User: An aspartate in a target loop, between a proline and a glutamate, stands out at this site. The target is a DUF4873 domain-containing protein from Mycobacteriaceae, and the binder is a nanobody.

Target: MTVDETGVFDGAAELDVAGVRCPVRVRLAGHLNPIDGRYHWQGLAYGTPDELQVGKTAQLWIGNRSAAVRLVEMIPSGQLMLSGVGTPPYDLSYGEASSTEPRDPGHGQR

Starting nanobody: QVQLVESGGGLVQAEGSLRLSCLVSGDTIEDGSMGWYRQAPGKQREFVARIAFNDTTNYADSVRGRFTISKDNSKKTLYLQMGSLQPEDTAVYYCRLNSYGRYWGQGTQVTVSS

Computed backbone of the complex, before any changes:
């Protein structure tokens, strides 16, 4: 439920659209917007149902966490563009720690 | 490359049963949404059943209670158990995988005779 070293979350999720929860894979990234002071996040969802309508709001679940997300656009390859504002349903902390020092797998043994 | 191969279609008498299989290669099915659609002659392709990664299922009203969708992640296979078959179930049945991309199988013919 955490981002990689580049700040990108790439993993399994569920989209809940009008009470129908559908498994998807998402690739998400975001930034703190200096104008409104809020975290803005966006990316792509893979494996969405054929019947989804863009322009709707859905709930995006990653593990036990969820956040509101807007279904922005279906691109030609079949992925769905998503956007959200506020706390995302994934953990942001790992990518920041990994970007400041040489990484050790956390065991310290060679 | 992703391939979906259906099997198990054929001719069956009304009130009979049939089990369809769909073998997926080139992708895992653990993260995807899978389903069955069907197309009768002269009609548009219609939804039959869907199974989510967490095994939650959805069925078209016309098949609820008669058909059961299931999957086996280790065998990369999707199933459709069809019971109490009627002539109106006659169609080409297509496997659908929505994962990193969207894929169709080639279809398998199911013919239910009265």
């Amino acid at each position: 439920m955490t981002v990689d070293e580049t700040g990108v979350f790439d993993g399994a999720a569920e989209l809940d659209v009008a009470g129908v929860r559908c498994p998807v894979r998402v690739r998400l990234a975001g930034h703190l917007n200096p104008i409104d002071g809020r975290y803005h996040w966006q990316g792509l969802a893979y494996g969405t149902p054929d019947e989804l309508q863009v322009g709707k709001t859905a709930q995006l679940w990653i593990g036990n966490r969820s956040a509101a997300v807007r279904l922005v656009e279906m691109i030609p390859s079949g992925q769905l563009m998503l956007s959200g504002v506020g706390t995302p349903p994934y953990d942001l902390s790992y990518g920041e720690a990994s970007s400041t020092e040489p990484r050790d797998p956390g065991h310290g043994q060679r | 490359q992703v391939q979906l191969v259906e099997s198990g279609g054929g001719l069956v008498q009304a009130e009979g049963s049939l089990r369809l299989s769909c073998l997926v290669s080139g992708d895992t099915i653990e993260d995807g949404s899978m389903g069955w659609y069907r197309q009768a002659p002269g009609k548009q392709r219609e939804f039959v059943a869907r199974i989510a990664f967490n095994d939650t299922t959805n069925y078209a009203d016309s098949v609820r209670g008669r058909f059961t969708i299931s999957k086996d992640n280790s065998k990369k296979t999707l199933y459709l158990q069809m019971g109490s078959l009627q002539p109106e179930d006659t169609a080409v049945y297509y496997c659908r995988l929505n994962s990193y991309g969207r894929y169709w199988g080639q279809g398998t013919q199911v013919t239910v005779s009265s």

Numbering runs sequentially along each chain, without an antibody scheme. How does the binder meet that aspartate?

Reply: Every structure and outcome here is computed, and no binding has been measured. The target's Asp50 forms salt bridges with binder Arg96 and Arg102 and a hydrogen bond with framework Tyr37. Next door, target Glu51 pairs with binder Arg50. CDR3 also runs along target Tyr46, Gly47 and Thr48, while CDR2 rests on a strand at Pro23. Each trial is compared with the template, the best design so far.

User: The first edit is N54M. The binder's Asn54, in CDR2, only grazes target Glu14. What happens?

Reply: It is predicted to be deleterious. The variant has no reliable pose, and losing so faint a contact does not explain why.

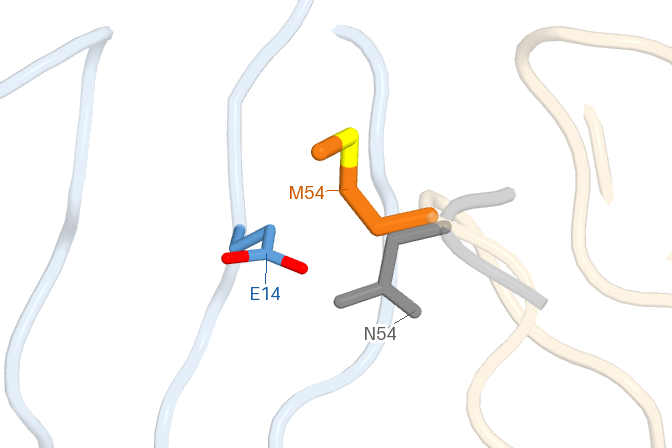
N54M, laid onto the earlier design's pose, is shown near Glu14, with the old side chain gray, the new one orange and target residues blue. Only one of the repeated predictions is pictured each time, with dashes for its possible hydrogen bonds; the description keeps to bonds found in a majority of the models.

User: What about R102Y? Arg102 in CDR3 pairs with target Asp50, hydrogen-bonds to Thr48 and the Gly78 backbone, and packs against Gly78.

Reply: The calculation strongly disfavors it, and no dependable binding mode emerges. Tyrosine has no positive charge to offer Asp50, which probably matters.

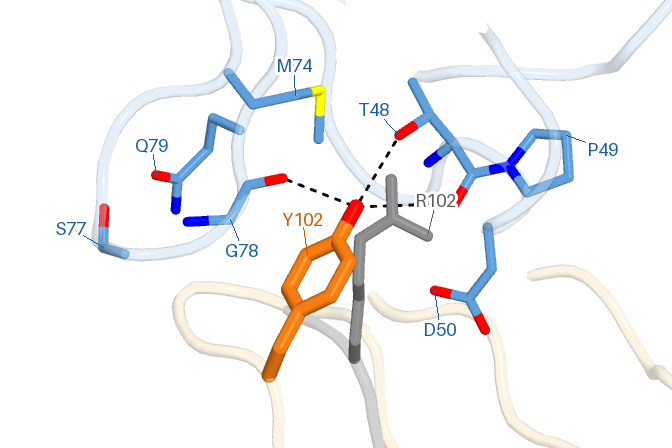
R102Y is shown with target Thr48, Asp50 and Gly78.

User: Next is N98R. Asn98, also in CDR3, lies against target Gly47 and hydrogen-bonds to the Thr48 backbone.

Reply: This is computed to be highly unfavorable, and the pose becomes uncertain. Even beside an acidic loop, arginine may be too long for a spot where a short amide reaches the backbone.

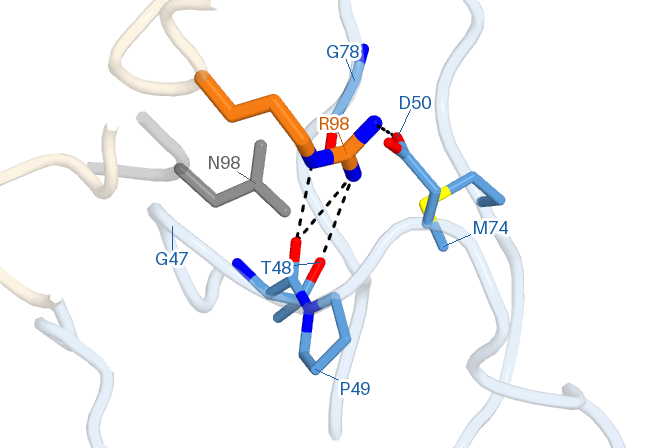
N98R is shown with target Gly47, Thr48 and Asp50.

User: The binder's Ser99 makes a backbone-to-backbone hydrogen bond with target Gly47. How does S99V fare?

Reply: It is disfavored by the calculation, with no trustworthy pose. Valine branches close to the main chain and might restrict the shape of CDR3.

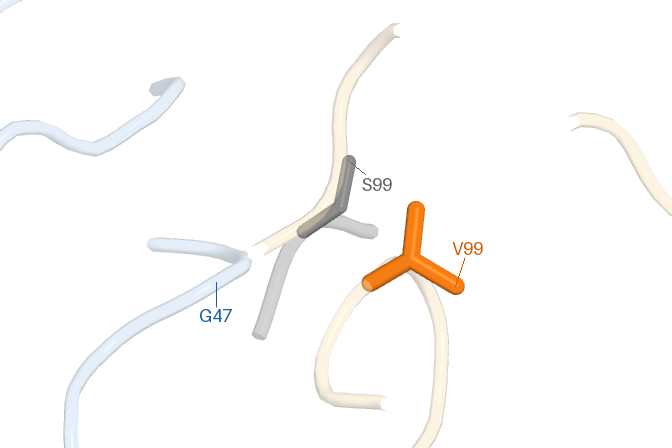
S99V is shown beside target Gly47.

User: And S99Q, replacing the same serine next to Gly47?

Reply: That is predicted to be neutral, so the template stays. Gln99 only brushes target Tyr46 and Gly47, suggesting that the backbone bond is dispensable and that a side chain without valine's early branch can fit.

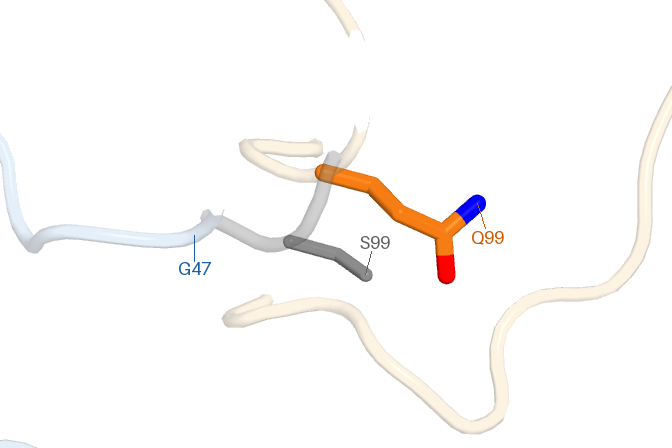
S99Q is shown beside target Gly47.

User: N58S changes a CDR2 asparagine that hardly reaches target Val20. What follows?

Reply: The edit is computed to be neutral and is not kept. Ser58 makes no lasting contact, so this position seems peripheral.

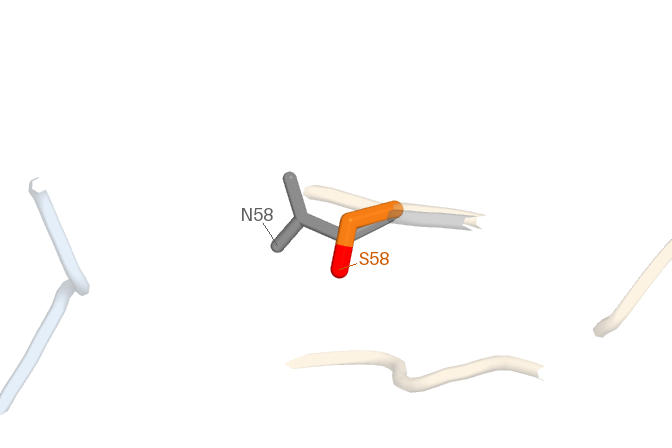
N58S is shown with the old binder laid onto the new pose and no target residue near enough to draw.

User: Tyr100 in CDR3 packs against the target's Tyr46. What does Y100I do?

Reply: It is predicted to be beneficial and enters the template. Ile100 still packs on Tyr46, and its backbone now hydrogen-bonds to target Gln79. A smaller hydrophobic side chain may let the loop settle closer.

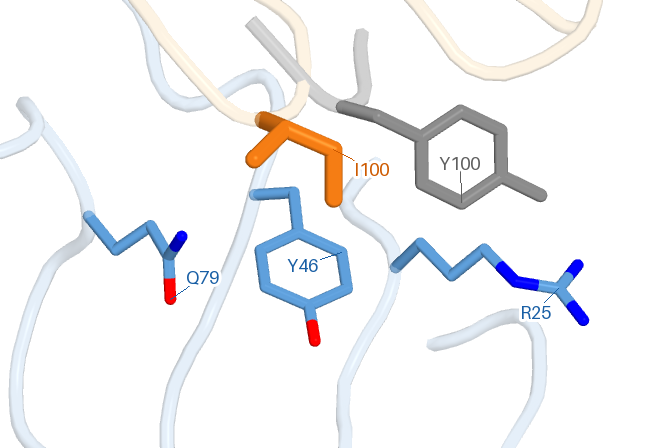
Y100I is shown with target Arg25, Tyr46 and Gln79.

User: Over in CDR1, Ser33 touches target Gly47. How about S33L?

Reply: The calculation favors it, and it is carried forward. Leu33 covers both Gly47 and Pro49 of the target. Leucine probably buries a nonpolar surface on the proline ring that serine cannot reach.

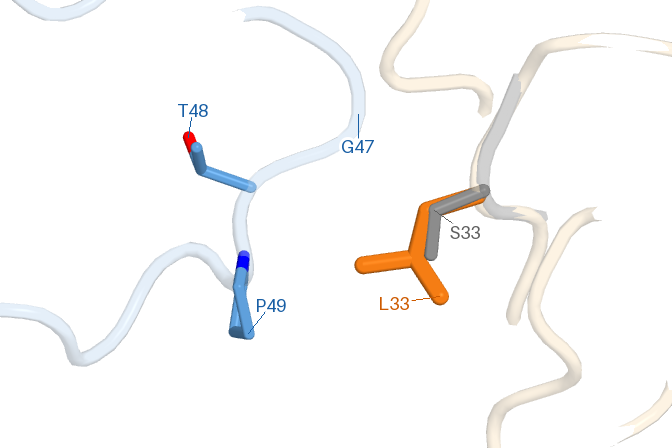
S33L is shown with target Gly47, Thr48 and Pro49.

User: N54M is tried on this template, where Asn54 packs against target Pro23. What is the result?

Reply: It is predicted to be strongly deleterious. Met54 finds no stable contact, and the neighboring binder Phe53 loses its packing on target Arg25. Asparagine may support a CDR2 shape that methionine disturbs, which would also fit the earlier result.

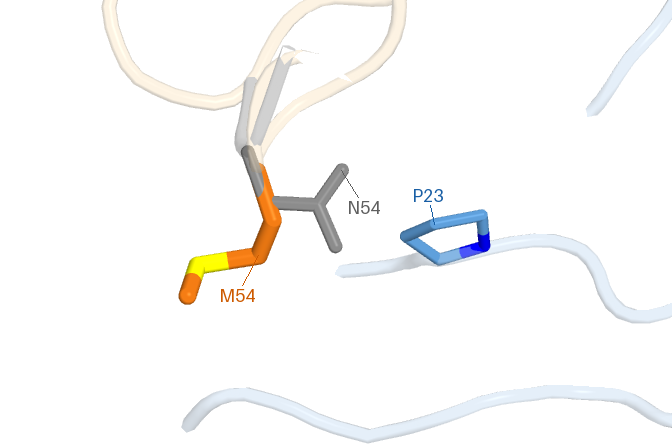
N54M is shown beside target Pro23.

User: Now M34V and I100L come together. Met34 in CDR1 has no consistent target contact, and Ile100 rests on target Tyr46.

Reply: The pair is computed to be favorable, and both edits join the template. Val34 also stays off the target. Leu100 packs on Tyr46 and has the backbone hydrogen bond to Gln79, which isoleucine shows only in some models. A better fit at 100 or an internal effect at 34 could be responsible, and this trial cannot separate them.

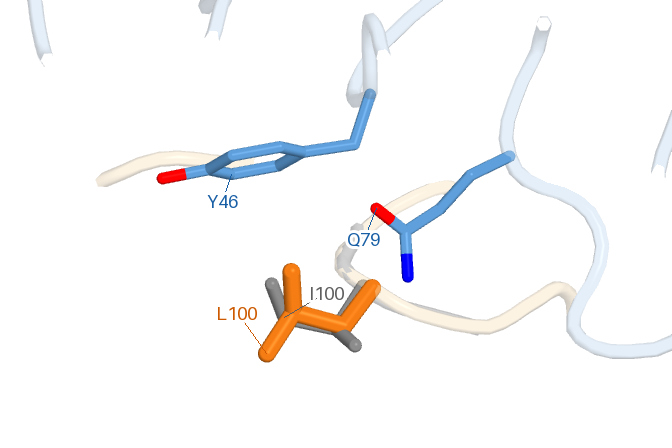
I100L is shown with target Tyr46 and Gln79.

User: The binder's Leu33 sits on target Gly47 and Pro49. What comes of L33F?

Reply: It is heavily disfavored by the calculation. Phe33 keeps those contacts and adds Thr48, while binder Ser99 regains its backbone bond to Gly47. The contacts do not explain the outcome, though a rigid ring may fit this loop awkwardly.

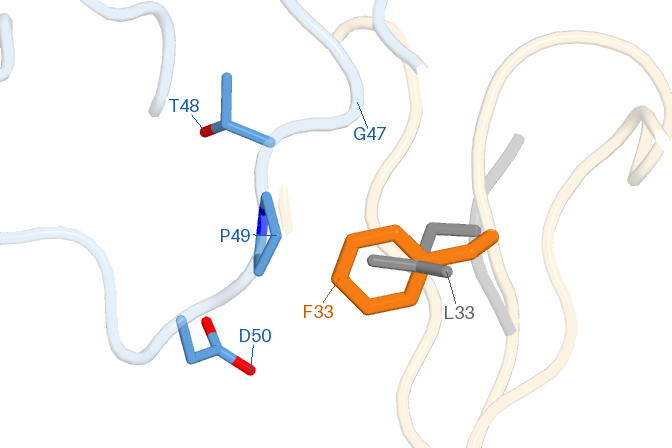
L33F is shown with target Gly47, Thr48 and Pro49, the old binder laid onto the new pose.

User: In this template, binder Asn98 hydrogen-bonds to target Asp50 and the Thr48 backbone. What about N98Y?

Reply: The edit is predicted to be highly deleterious, leaving no credible pose. Tyrosine, like arginine, is much larger than asparagine, so this position probably needs a compact hydrogen-bonding group.

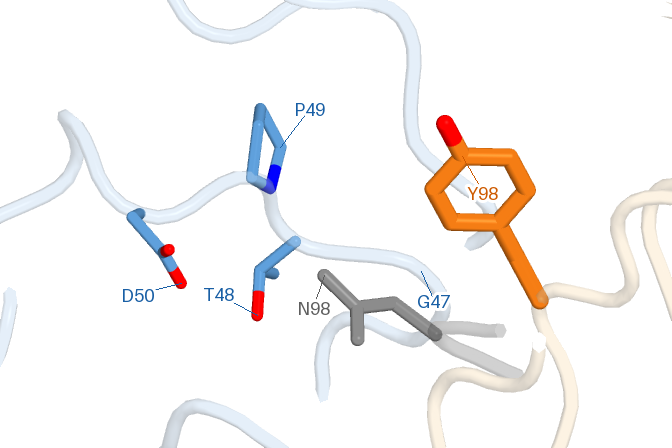
N98Y is shown with target Gly47, Thr48 and Asp50.

User: Then there is R102K. Arg102 still engages target Asp50, Thr48 and Gly78, and now also packs on Met74.

Reply: This is computed to be neutral, and arginine stays. Lys102 keeps the Asp50 salt bridge, a hydrogen bond to Thr48 and the Gly78 packing, but gives up the bonds to the target backbone and the Met74 contact. Elsewhere, binder Asn98 gains packing on Gly47 and binder Arg50 leaves Pro49. A positive charge on a long side chain appears to be the main requirement.

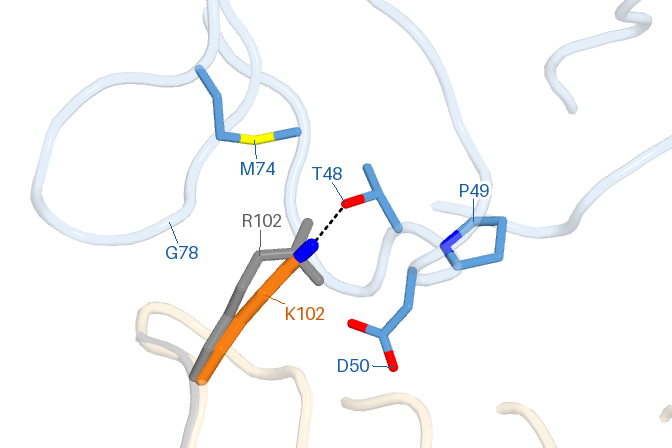
R102K is shown with target Thr48, Asp50, Met74 and Gly78.

User: How do L100F and R102H do together? Leu100 contacts target Tyr46 and Gln79, while Arg102 contacts Thr48, Asp50, Met74 and Gly78.

Reply: The calculation disfavors the combination. Phe100 keeps the Gln79 bond and packs on target Leu44, Tyr46 and Gln79. His102 hydrogen-bonds to the backbone at Ser77 and Gly78 but loses Thr48 and Asp50. The missing salt bridge is a plausible cause, although neither edit is tested alone.

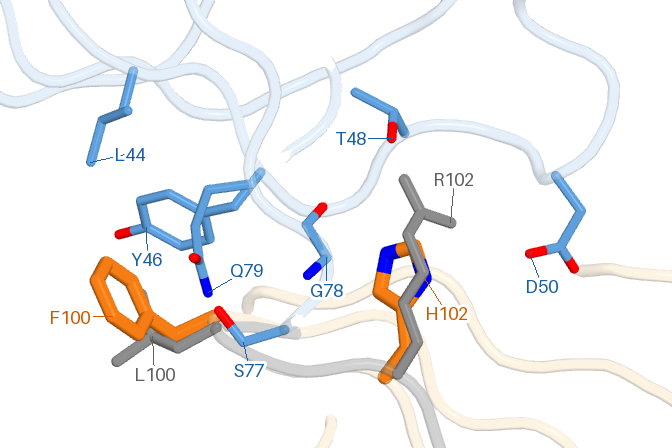
L100F and R102H are shown with target Leu44, Tyr46, Asp50, Ser77, Gly78 and Gln79.

User: Phe53 in CDR2 spreads across target Ala12, Pro23, Val24 and Arg25. What is predicted for F53L?

Reply: It is computed to be very unfavorable. Leu53 holds Pro23 and Val24 but loses Ala12 and Arg25. Hydrophobicity alone seems insufficient, perhaps because a flat ring covers these strands better.

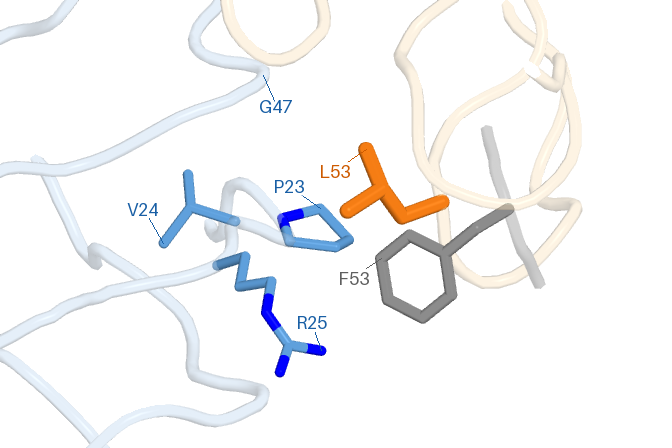
F53L is shown with target Pro23, Val24 and Arg25, the old binder laid onto the new pose.

User: And F53E, replacing the same ring on the patch around Pro23 and Arg25?

Reply: The calculation strongly disfavors it. Glu53 makes no persistent contact, even with target Arg25 nearby, and binder Asp31 loses its own salt bridge to that arginine. A carboxylate is probably a poor match for this largely nonpolar patch.

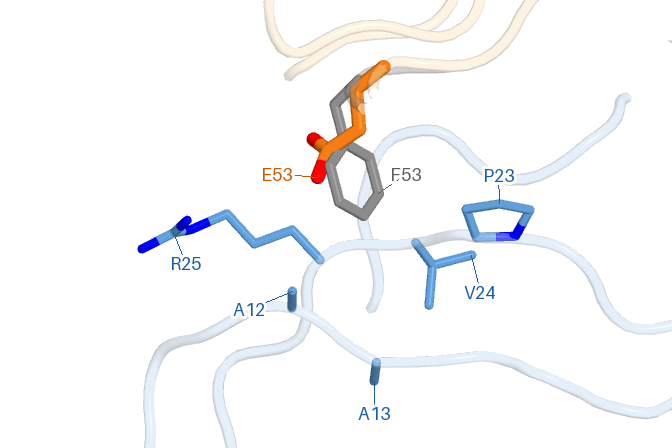
F53E is shown with target Ala12, Pro23, Val24 and Arg25.

User: R102I replaces the arginine that pairs with target Asp50 and bonds to Thr48 and Gly78. How does it fare?

Reply: It is predicted to be severely deleterious, and the binder has no well-defined pose. Isoleucine offers neither charge nor side-chain hydrogen bonds, consistent with the results for tyrosine and lysine.

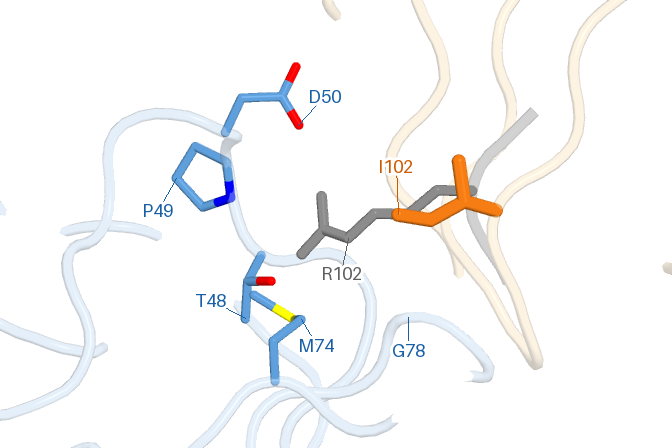
R102I is shown with target Thr48, Asp50, Met74 and Gly78.

User: What about L33E with S99G? Leu33 covers target Gly47 and Pro49, while Ser99 now only skims Tyr46 and Gly47.

Reply: Together they are computed to be highly unfavorable. Both new residues keep the old contacts, but the salt bridge from binder Asp31 to target Arg25 disappears. Glutamate may be unwelcome near the acidic loop, or glycine may loosen CDR3. Neither can be singled out.

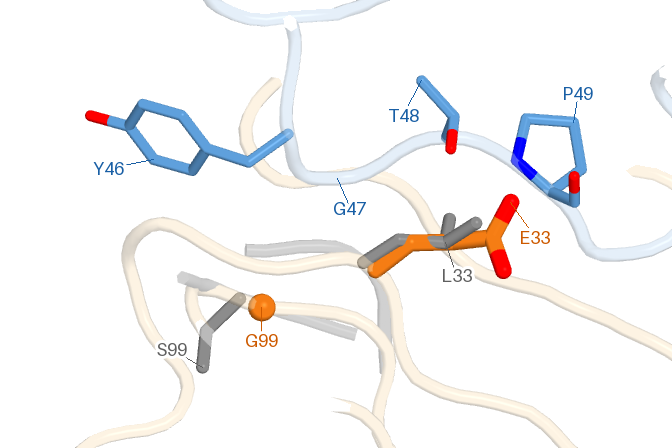
L33E and S99G are shown with target Tyr46, Gly47, Thr48 and Pro49.

User: And F53N, at the phenylalanine lying on target Ala12, Pro23, Val24 and Arg25?

Reply: It is predicted to be deleterious, though less so than leucine or glutamate. Asn53 trades the packing for a hydrogen bond to the Val24 backbone, and binder Arg50 loses contact with target Pro49. The new bond may partly compensate for the missing ring.

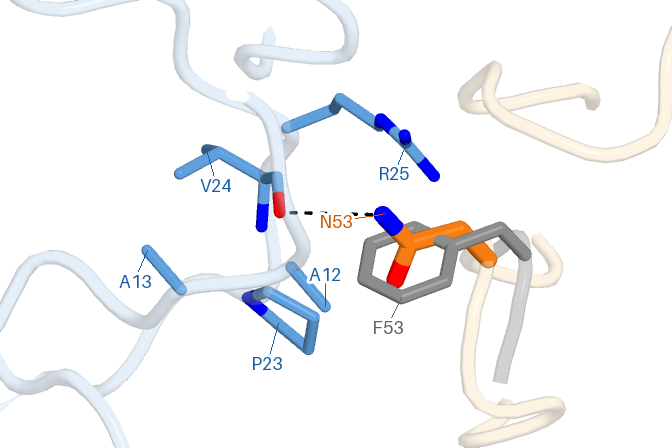
F53N is shown with target Ala12, Pro23, Val24 and Arg25.

User: Which design comes out best overall?

Reply: The template carrying S33L, M34V and Y100L, the last reached through isoleucine. The calculation favors it over the start by a wide margin and models its interface with confidence.

Final nanobody: QVQLVESGGGLVQAEGSLRLSCLVSGDTIEDGLVGWYRQAPGKQREFVARIAFNDTTNYADSVRGRFTISKDNSKKTLYLQMGSLQPEDTAVYYCRLNSLGRYWGQGTQVTVSS

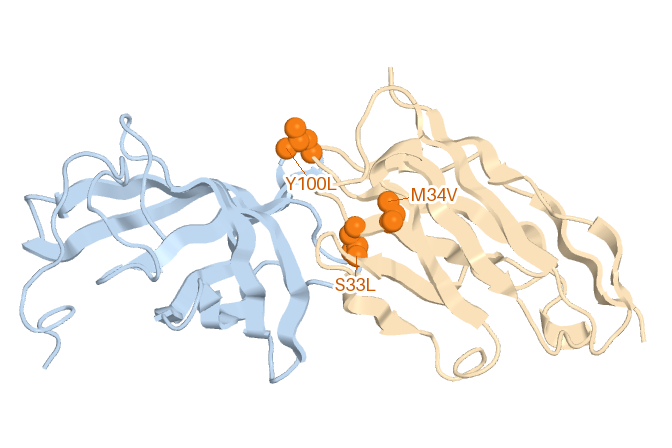
The final complex is shown with the target pale blue, the binder pale orange and the side chains that differ from the start as orange spheres.

User: So what does this target want from a binder?

Reply: At the acidic loop, the predictions favor positive charges and hydrogen-bond donors. Binder position 102 does best with arginine or lysine facing target Asp50, and position 98 with its compact asparagine. Binder Tyr37 and Arg96 also engage Asp50, while Arg50 pairs with target Glu51 and Asp31 with target Arg25, but no trial edits those binder residues.

Around this polar center, the predictions favor closely fitted nonpolar side chains: leucine at 33 over target Gly47 and Pro49, leucine or isoleucine at 100 against Tyr46, and phenylalanine at 53 across the Pro23 patch, with Asn54 beside it. Val34 is supported only in combination with Leu100. Serine at 58 and glutamine at 99 are tolerated.

The predictions argue against removing the charge at 102, putting bulky residues at 98, or replacing the ring at 53 with a smaller or acidic side chain. They also disfavor methionine at 54, valine at 99 and phenylalanine at 33, even though that phenylalanine touches more of the target.